# Fitting a nanobody to a helical face of ribonuclease VapC9

How do you hold on to a surface that is both charged and greasy? That is the problem posed by our site on ribonuclease VapC9, from an unclassified ANME-2 cluster organism. It is mostly helical, and it mixes lysine, arginine and glutamate with methionine, leucine and phenylalanine. A binder has to cover some of this without stranding charges away from water.

Every structure here is computed, and every verdict rests on a predicted interface, with no affinity measured.

Here is the target, possibly one domain of the full protein: MKVIIDTNAFMIPVQFGVNIFSELERLGYKDHIAPSSVVRELKGLKMLSKGKDKLAANAGFTLSGECRQVITEGPADDAIVELAIEESCAVLTNDKELQERLANKNVAVVYLRGKTHLEIK

And here is our starting nanobody: QVQLQESGGGLVQAGGSLRLSCAASAALSSFDGVGWYRQAPGKERAAAAAAIDDNYTMAADSVKGRFTISRDNAKNTVYLQMNSLKPEDTAVYYCAADDWYGGLDGYWGQGTQVTVSS

Predicted starting complex, target first:
Amino acid sequence: MKVIIDTNAFMIPVQFGVNIFSELERLGYKDHIAPSSVVRELKGLKMLSKGKDKLAANAGFTLSGECRQVITEGPADDAIVELAIEESCAVLTNDKELQERLANKNVAVVYLRGKTHLEIK
Amino acid sequence: QVQLQESGGGLVQAGGSLRLSCAASAALSSFDGVGWYRQAPGKERAAAAAAIDDNYTMAADSVKGRFTISRDNAKNTVYLQMNSLKPEDTAVYYCAADDWYGGLDGYWGQGTQVTVSS
């Protein structure tokens, strides 16, 4: 099954010590998608963030290179919603506003629970 | 070895504008991003704005809406348009370029002083 990974979700491994790829595969998501809009956000966060968040963004950018990259345009949240519908895939995000947009479009949401593991909503 | 040269700093009154330039010795497309950092007296260096490609830029909350970053690829130059300047914008402004892995240890210019008077 396919899953799109949100910008902040790529930062989870450094921020919380959770291996998101292992967790996604445990949940049955083996096709990991990095929209190019998300990759651009990670590059921006690498430059603008400090301390742990900068390390998390740098590691997240590296992890995005291990995903299937798909060319997208515009703001990352809009690109995620459009791509999830077009490719009939889930989205990994903890952003509650994005989760609501995805639920309104009947898109499956994966999220980090308790800072320890991923779950399907 | 990549070189970055800033210009355009100076003294300006509060509410005024300045445009900073950063000329790079390599094509801007060879970097993951080019941006501006600033260091006020007695403070740590902080990011102000970054241009990732021709259509994607980011700015720190403290300057959002006032500072605009842009690129001229033919001249290998990045600009920072600073409007509605405040005394707290007084700092040395540094141009920096990020490469594939090197954000913290990328390429840096020597800095240009911006002073905003009351």

Numbering runs sequentially along each chain, without an antibody scheme. The starting design has no reliable modelled position on the target. At each step, a script makes replacements in the best design so far, which we call the baseline.

## Step 1: Y56F + A96L

For Y56F + A96L, the model predicts improved binding, and both replacements enter the baseline.

We now have a complex to look at. F56, in the binder's CDR2 loop, lies against target R40 and E41, while L96 in CDR3 grazes target M47. Arginine and glutamate have hydrocarbon stems beneath their charges, and a phenyl ring can rest on those. Both replacements add hydrophobic character, but they arrive together, so we cannot divide the credit.

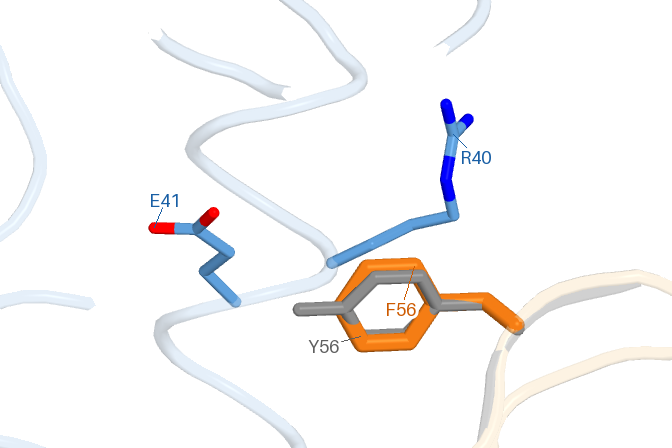
Y56F beside target R40 and E41, with the old side chain gray, the new one orange and target residues blue. Here and below, any dashes link polar atoms that lie close in one sampled model; the text follows the consensus of the predictions, so the two can differ.

## Step 2: F56N

With F56N, the predicted binding outlook is strongly negative, so we keep F56.

The ring's contact with target R40 and E41 gives way to a small polar amide, and the model can no longer place the nanobody reliably. I infer that this spot rewards a broad nonpolar surface.

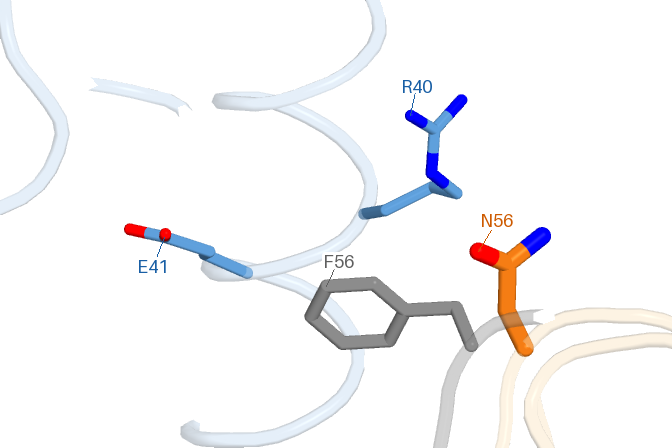
F56N next to target R40 and E41.

## Step 3: M58Y

After M58Y, the modelled interface is plausibly less stable, and the baseline stands.

Binder M58, in CDR2, nestles against target G44, L45 and L48. With tyrosine, the docking becomes uncertain. A target glycine leaves a shallow dip in a helix, and flexible methionine may follow that contour better than a rigid ring can.

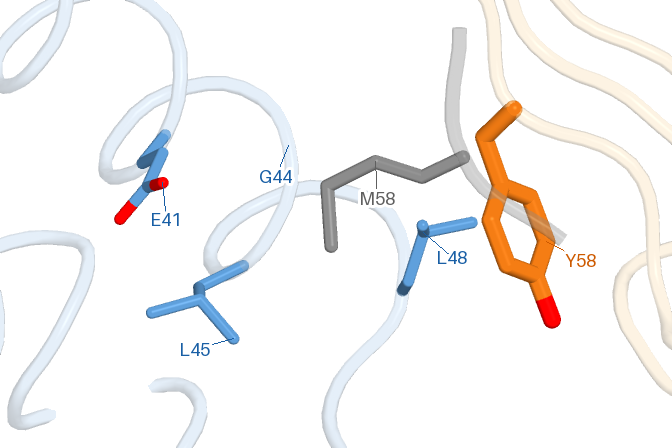
M58Y near target G44, L45 and L48.

## Step 4: N55D + G106F

The prediction for N55D + G106F is better binding, and we carry both forward.

Binder position 55 has no persistent contact before or after. In CDR3, G106 has none either, but F106 reaches target K54. Elsewhere in the binder, framework Y37 gains a hydrogen bond to that lysine, A50 meets target L48, and L96 settles onto target M47. The ring may support the lysine's stem, and the aspartate may suit this positive face from a distance. Neither is tested alone.

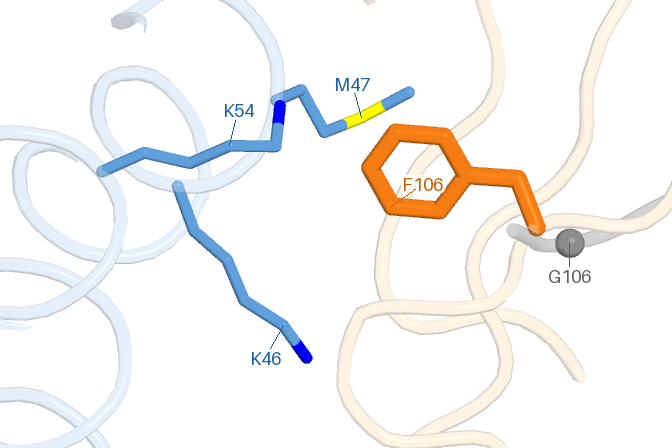
G106F with target K46, M47 and K54.

## Step 5: A50Y + D98E

The computed outlook for A50Y + D98E is sharply unfavorable, and we adopt neither.

In the baseline, A50 of CDR2 sits against target M47 and L48, while D98 of CDR3 forms a salt bridge with target K46 and touches M47. The variant has no trustworthy placement. Tyrosine could crowd a space that fits a methyl group, or the longer glutamate could misplace its charge, or both.

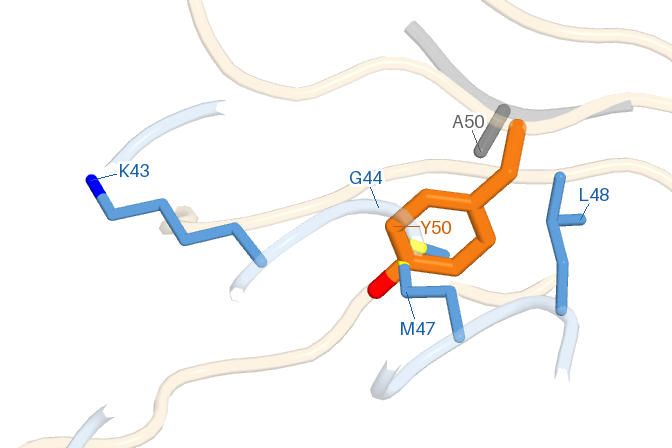
A50Y laid onto the earlier design's pose, near target G44, M47 and L48.

## Step 6: G33Y + D98E

G33Y + D98E is expected to leave the interface much less stable, so the baseline stays.

Binder G33, in CDR1, only brushes target M47, and D98 pairs with target K46. After the replacements, the model finds no convincing arrangement. There may be no room for a ring at position 33, but this step shares D98E with the previous one, and glutamate could account for both results.

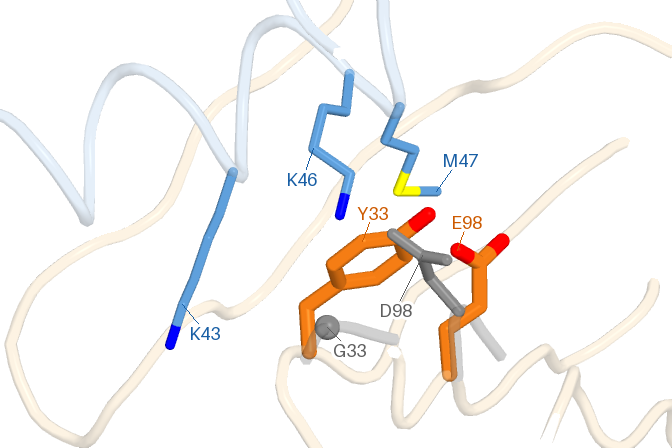
D98E and G33Y around target K43, K46 and M47.

## Step 7: D53L + W100Y

For D53L + W100Y, the model predicts severely impaired binding, and we discard the pair.

D53 in CDR2 makes a salt bridge with target R40, whereas W100 in CDR3 only skims target K46 and F61. The variant cannot be placed with confidence. Leucine has no charge to offer the arginine, which makes it my first suspect, though the smaller ring at 100 may contribute.

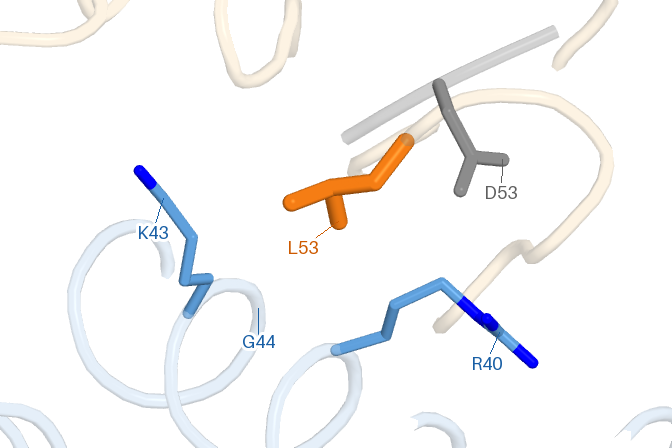
D53L near target R40, K43 and G44.

## Step 8: D98Y

D98Y has a very poor predicted binding outlook, so aspartate remains.

Here binder position 98 changes alone. We remove the carboxylate that pairs with target K46, put a bulky ring where aspartate fits against M47, and lose any dependable docking. The position matters, although lost charge and added size are both possible reasons.

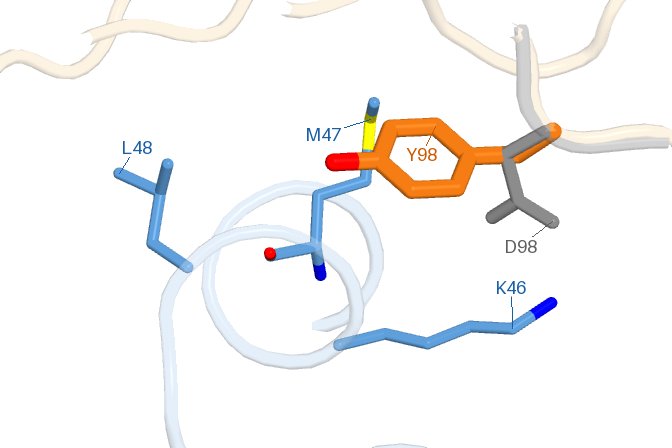
D98Y laid onto the earlier design's pose, beside target K46, M47 and L48.

## Step 9: M58I

The modelled interface after M58I is plausibly far less stable, and we keep methionine.

This time we can still inspect the complex. Binder I58 retains target G44 and L48 but misses L45. The binder also loses the hydrogen bond from Y37 to target K54, the contact of L104 with K54, and that of A50 with L48. Isoleucine is hydrophobic too, but it is shorter and branches near the backbone. Taken with tyrosine, this suggests that the spot needs methionine's slender reach.

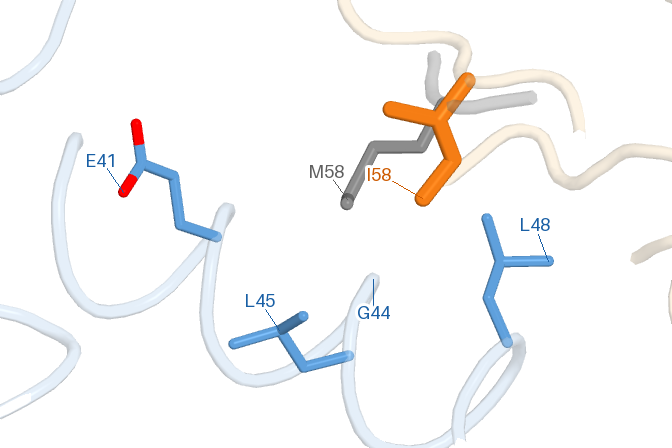
M58I against target G44, L45 and L48.

## Step 10: D32Y

The model predicts stronger binding for D32Y, which joins the baseline.

Notice the trade. D32, in CDR1, touches target K43 and forms a salt bridge with it. Y32 gives that up and lies against target F61. Meanwhile binder Y101 gains contact with target F61 and T62, and W100 gains a backbone hydrogen bond to target K46. An exposed salt bridge competes with water, so covering an aromatic patch may well be worth more.

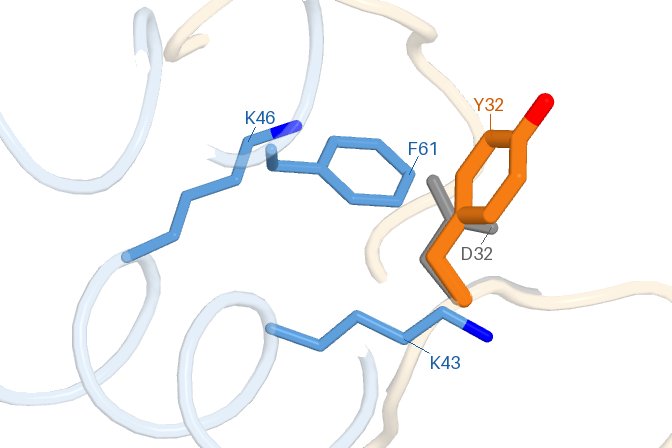
D32Y among target K43, K46 and F61.

## Step 11: G33S + I52M

For G33S + I52M, the computed outlook is heavily negative, and neither is retained.

Binder I52, in CDR2, rests on target R40, K43 and G44, and G33 lightly meets target M47. With the replacements, the placement turns uncertain. Methionine might fill that space less snugly than isoleucine, and even serine might be too large at 33. We cannot separate the two.

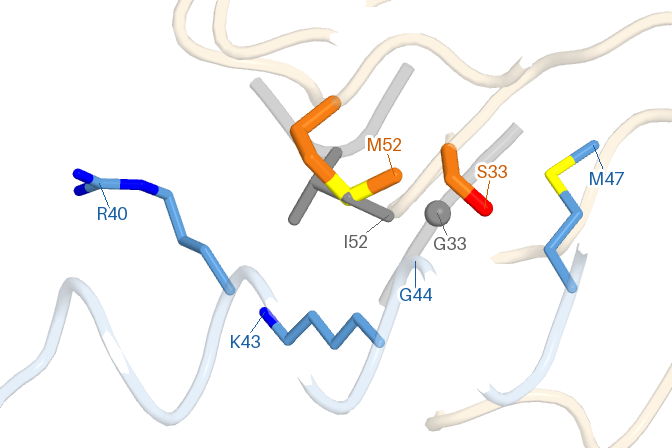
I52M and G33S with target R40, K43, G44 and M47.

## Step 12: I52K + D98E

After I52K + D98E, we expect a much less stable interface, so the baseline holds.

Lysine brings a positive charge to where binder I52 sits between target R40 and K43, while glutamate lengthens the partner of target K46. No reliable complex emerges. Repulsion is a reasonable guess, but D98E again confounds the reading.

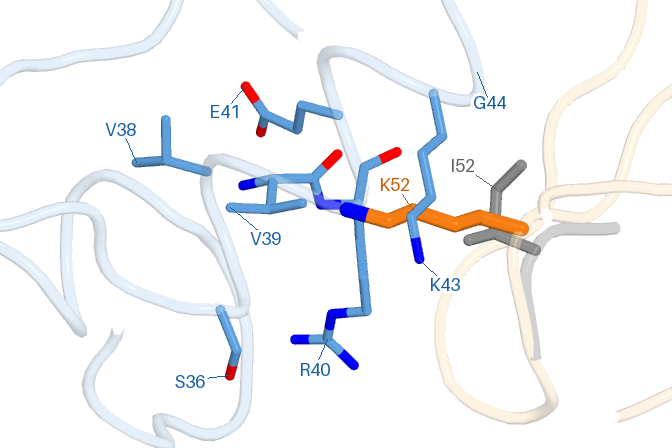
I52K laid onto the earlier design's pose, near target R40, K43 and G44.

## Step 13: D53F

Predicted binding falls steeply with D53F, and we keep D53.

This isolates the binder's salt bridge partner for target R40, and without it the model cannot settle on a placement. Although phenylalanine sits well against that arginine from position 56, position 53 appears to need the negative charge, which fits the earlier leucine result too.

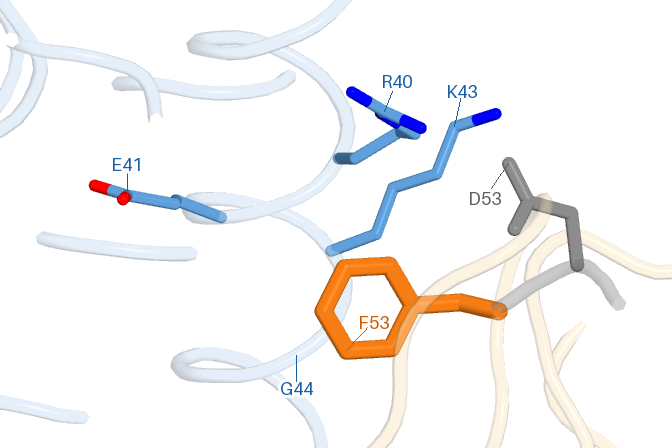
D53F laid onto the earlier design's pose, by target R40, E41 and K43.

## Step 14: W100K

The predicted binding outlook for W100K is positive, and lysine enters the baseline.

W100 has a backbone hydrogen bond to target K46, but K100 has no lasting contact. Binder Y101 also leaves target F61 and T62, and binder M58 leaves target L48. These contacts do not explain the gain.

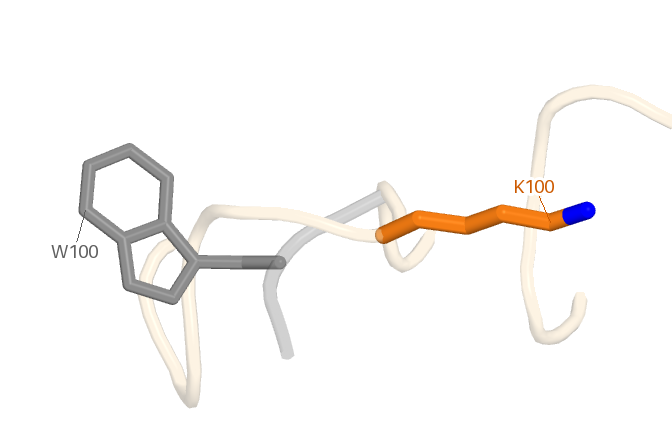
W100K, with no target residue close enough to be drawn.

## Step 15: D98P

With D98P, the computed interface is plausibly much less stable, so we return to aspartate.

Binder P98 still touches target M47, but the salt bridge to K46 is gone. Binder Y32 moves from target F61 to K46 and M47, and binder D53 picks up a salt bridge with target K43. Those additions apparently fail to compensate. Since a compact residue also fares badly, the missing charge looks important, though proline constrains the backbone as well.

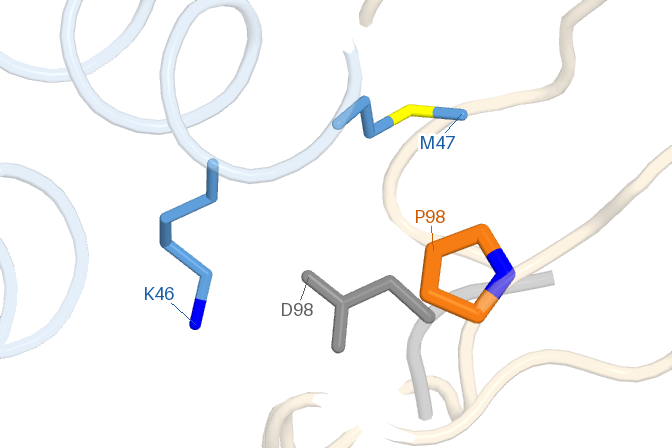
D98P beside target K46 and M47.

## Step 16: F56Q + D98Y

The model predicts greatly weakened binding for F56Q + D98Y, and both are dropped.

The binder loses its ring against target R40 and E41, its charge opposite target K46, and any credible docking. D98Y does comparable damage alone, so we learn little about glutamine.

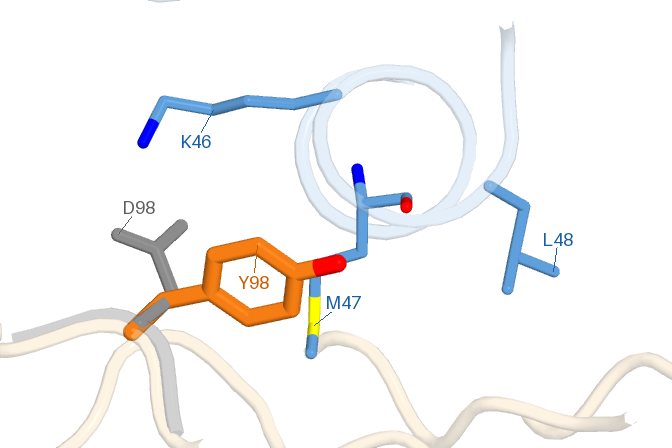
D98Y laid onto the earlier design's pose, near target K46, M47 and L48.

## Step 17: G33S + D98N

G33S + D98N gives a deeply unfavorable predicted outlook, leaving the baseline unchanged.

Asparagine is about the size of binder D98 but cannot form its salt bridge with target K46, and the complex becomes uncertain. That is consistent with a need for charge. Still, serine replaces the binder glycine next to target M47 and could be responsible too.

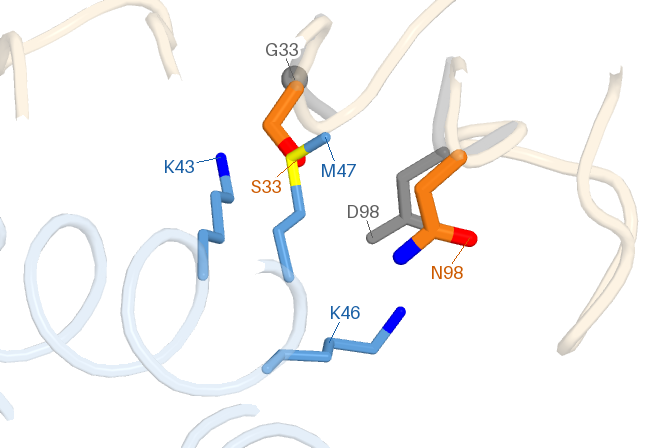
D98N and G33S laid onto the earlier design's pose, with target K43, K46 and M47.

## Step 18: V34F + I52E

The interface after V34F + I52E is predicted to be far less stable, and we take neither.

V34, in CDR1, has only a glancing contact with target M47, while binder I52 covers target R40, K43 and G44. The variant has no dependable placement. Glutamate might seem a match for those positive residues, but the spot may call for nonpolar contact with their stems. Phenylalanine could also disturb the nanobody's own packing.

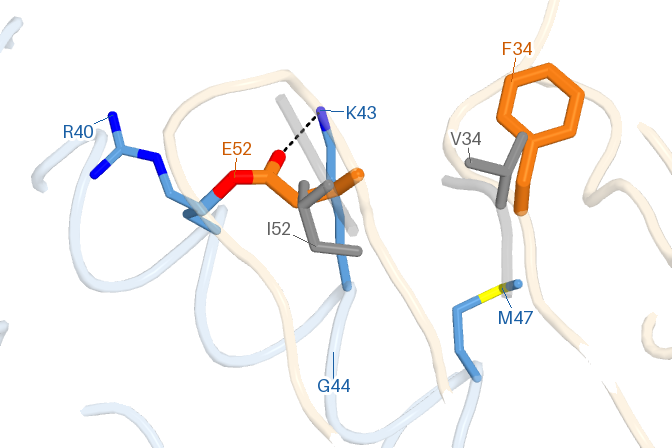
I52E and V34F near target R40, K43, G44 and M47.

## Step 19: G33I + D53Y

For G33I + D53Y, modelled binding is substantially impaired, and the baseline stays.

Isoleucine adds bulk where binder G33 skirts target M47, and tyrosine removes the acid that touches and pairs with target R40. The docking is again unresolved. Given D53F, losing the acid could be enough.

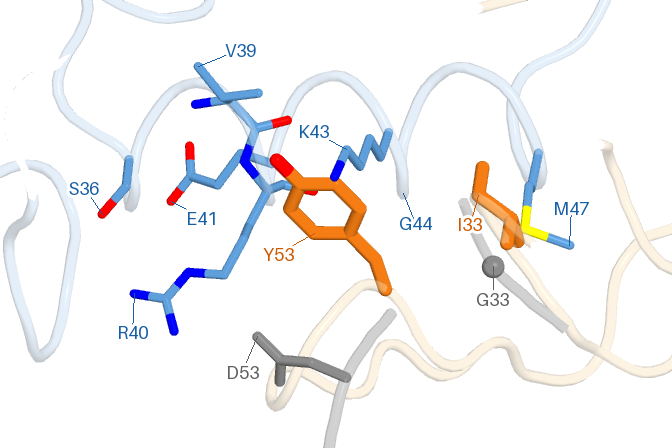
D53Y and G33I laid onto the earlier design's pose, around target R40, K43 and M47.

## The design with D32Y + N55D + Y56F + A96L + W100K + G106F

Our best design is the baseline from step 14: QVQLQESGGGLVQAGGSLRLSCAASAALSSFYGVGWYRQAPGKERAAAAAAIDDDFTMAADSVKGRFTISRDNAKNTVYLQMNSLKPEDTAVYYCLADDKYGGLDFYWGQGTQVTVSS

It is predicted to bind far better than the starting nanobody, with moderate confidence in the interface.

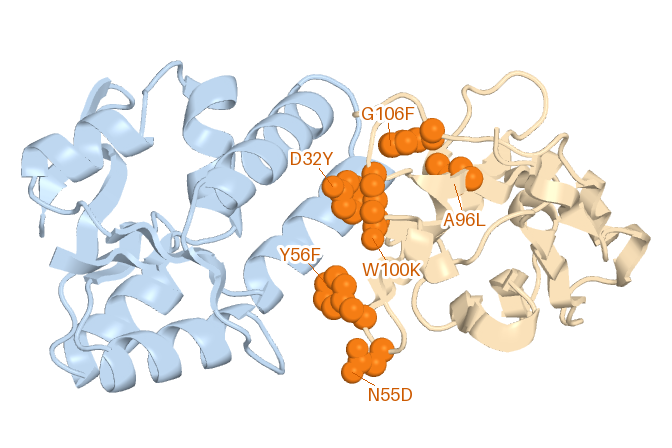
The whole final complex, with the target pale blue, the binder pale orange and side chains that differ from the start as orange spheres.

## What this target wants

The predictions favor short acids at binder positions 53 and 98, facing target R40 and K46, with D55 also pairing with R40 in the final model. Every variant that changes 53 or 98 fares much worse, including those with glutamate at 98, though it is never tested alone.

Around those charges, the predictions favor fitted nonpolar surface: phenylalanine at binder 56 over target R40 and E41, unbranched methionine at 58 over G44 and L45, and tyrosine at 32 against K43 and F61. The final model also places binder I52 on target R40, K43 and G44, and gathers L96, F106 and A50 around target M47. Binder Y37 hydrogen bonds to target K54 and the M47 backbone, while L104 spans target K46, K54, L55 and N58. At binder 100, lysine is preferred to tryptophan for reasons we cannot see.

Finally, the predictions argue against removing the acids at 53 and 98, putting a small polar residue at 56, or using a ring or an early branch at 58. More tentatively, because those replacements always come in pairs, they favor keeping I52 and leaving binder positions 33, 34 and 50 small.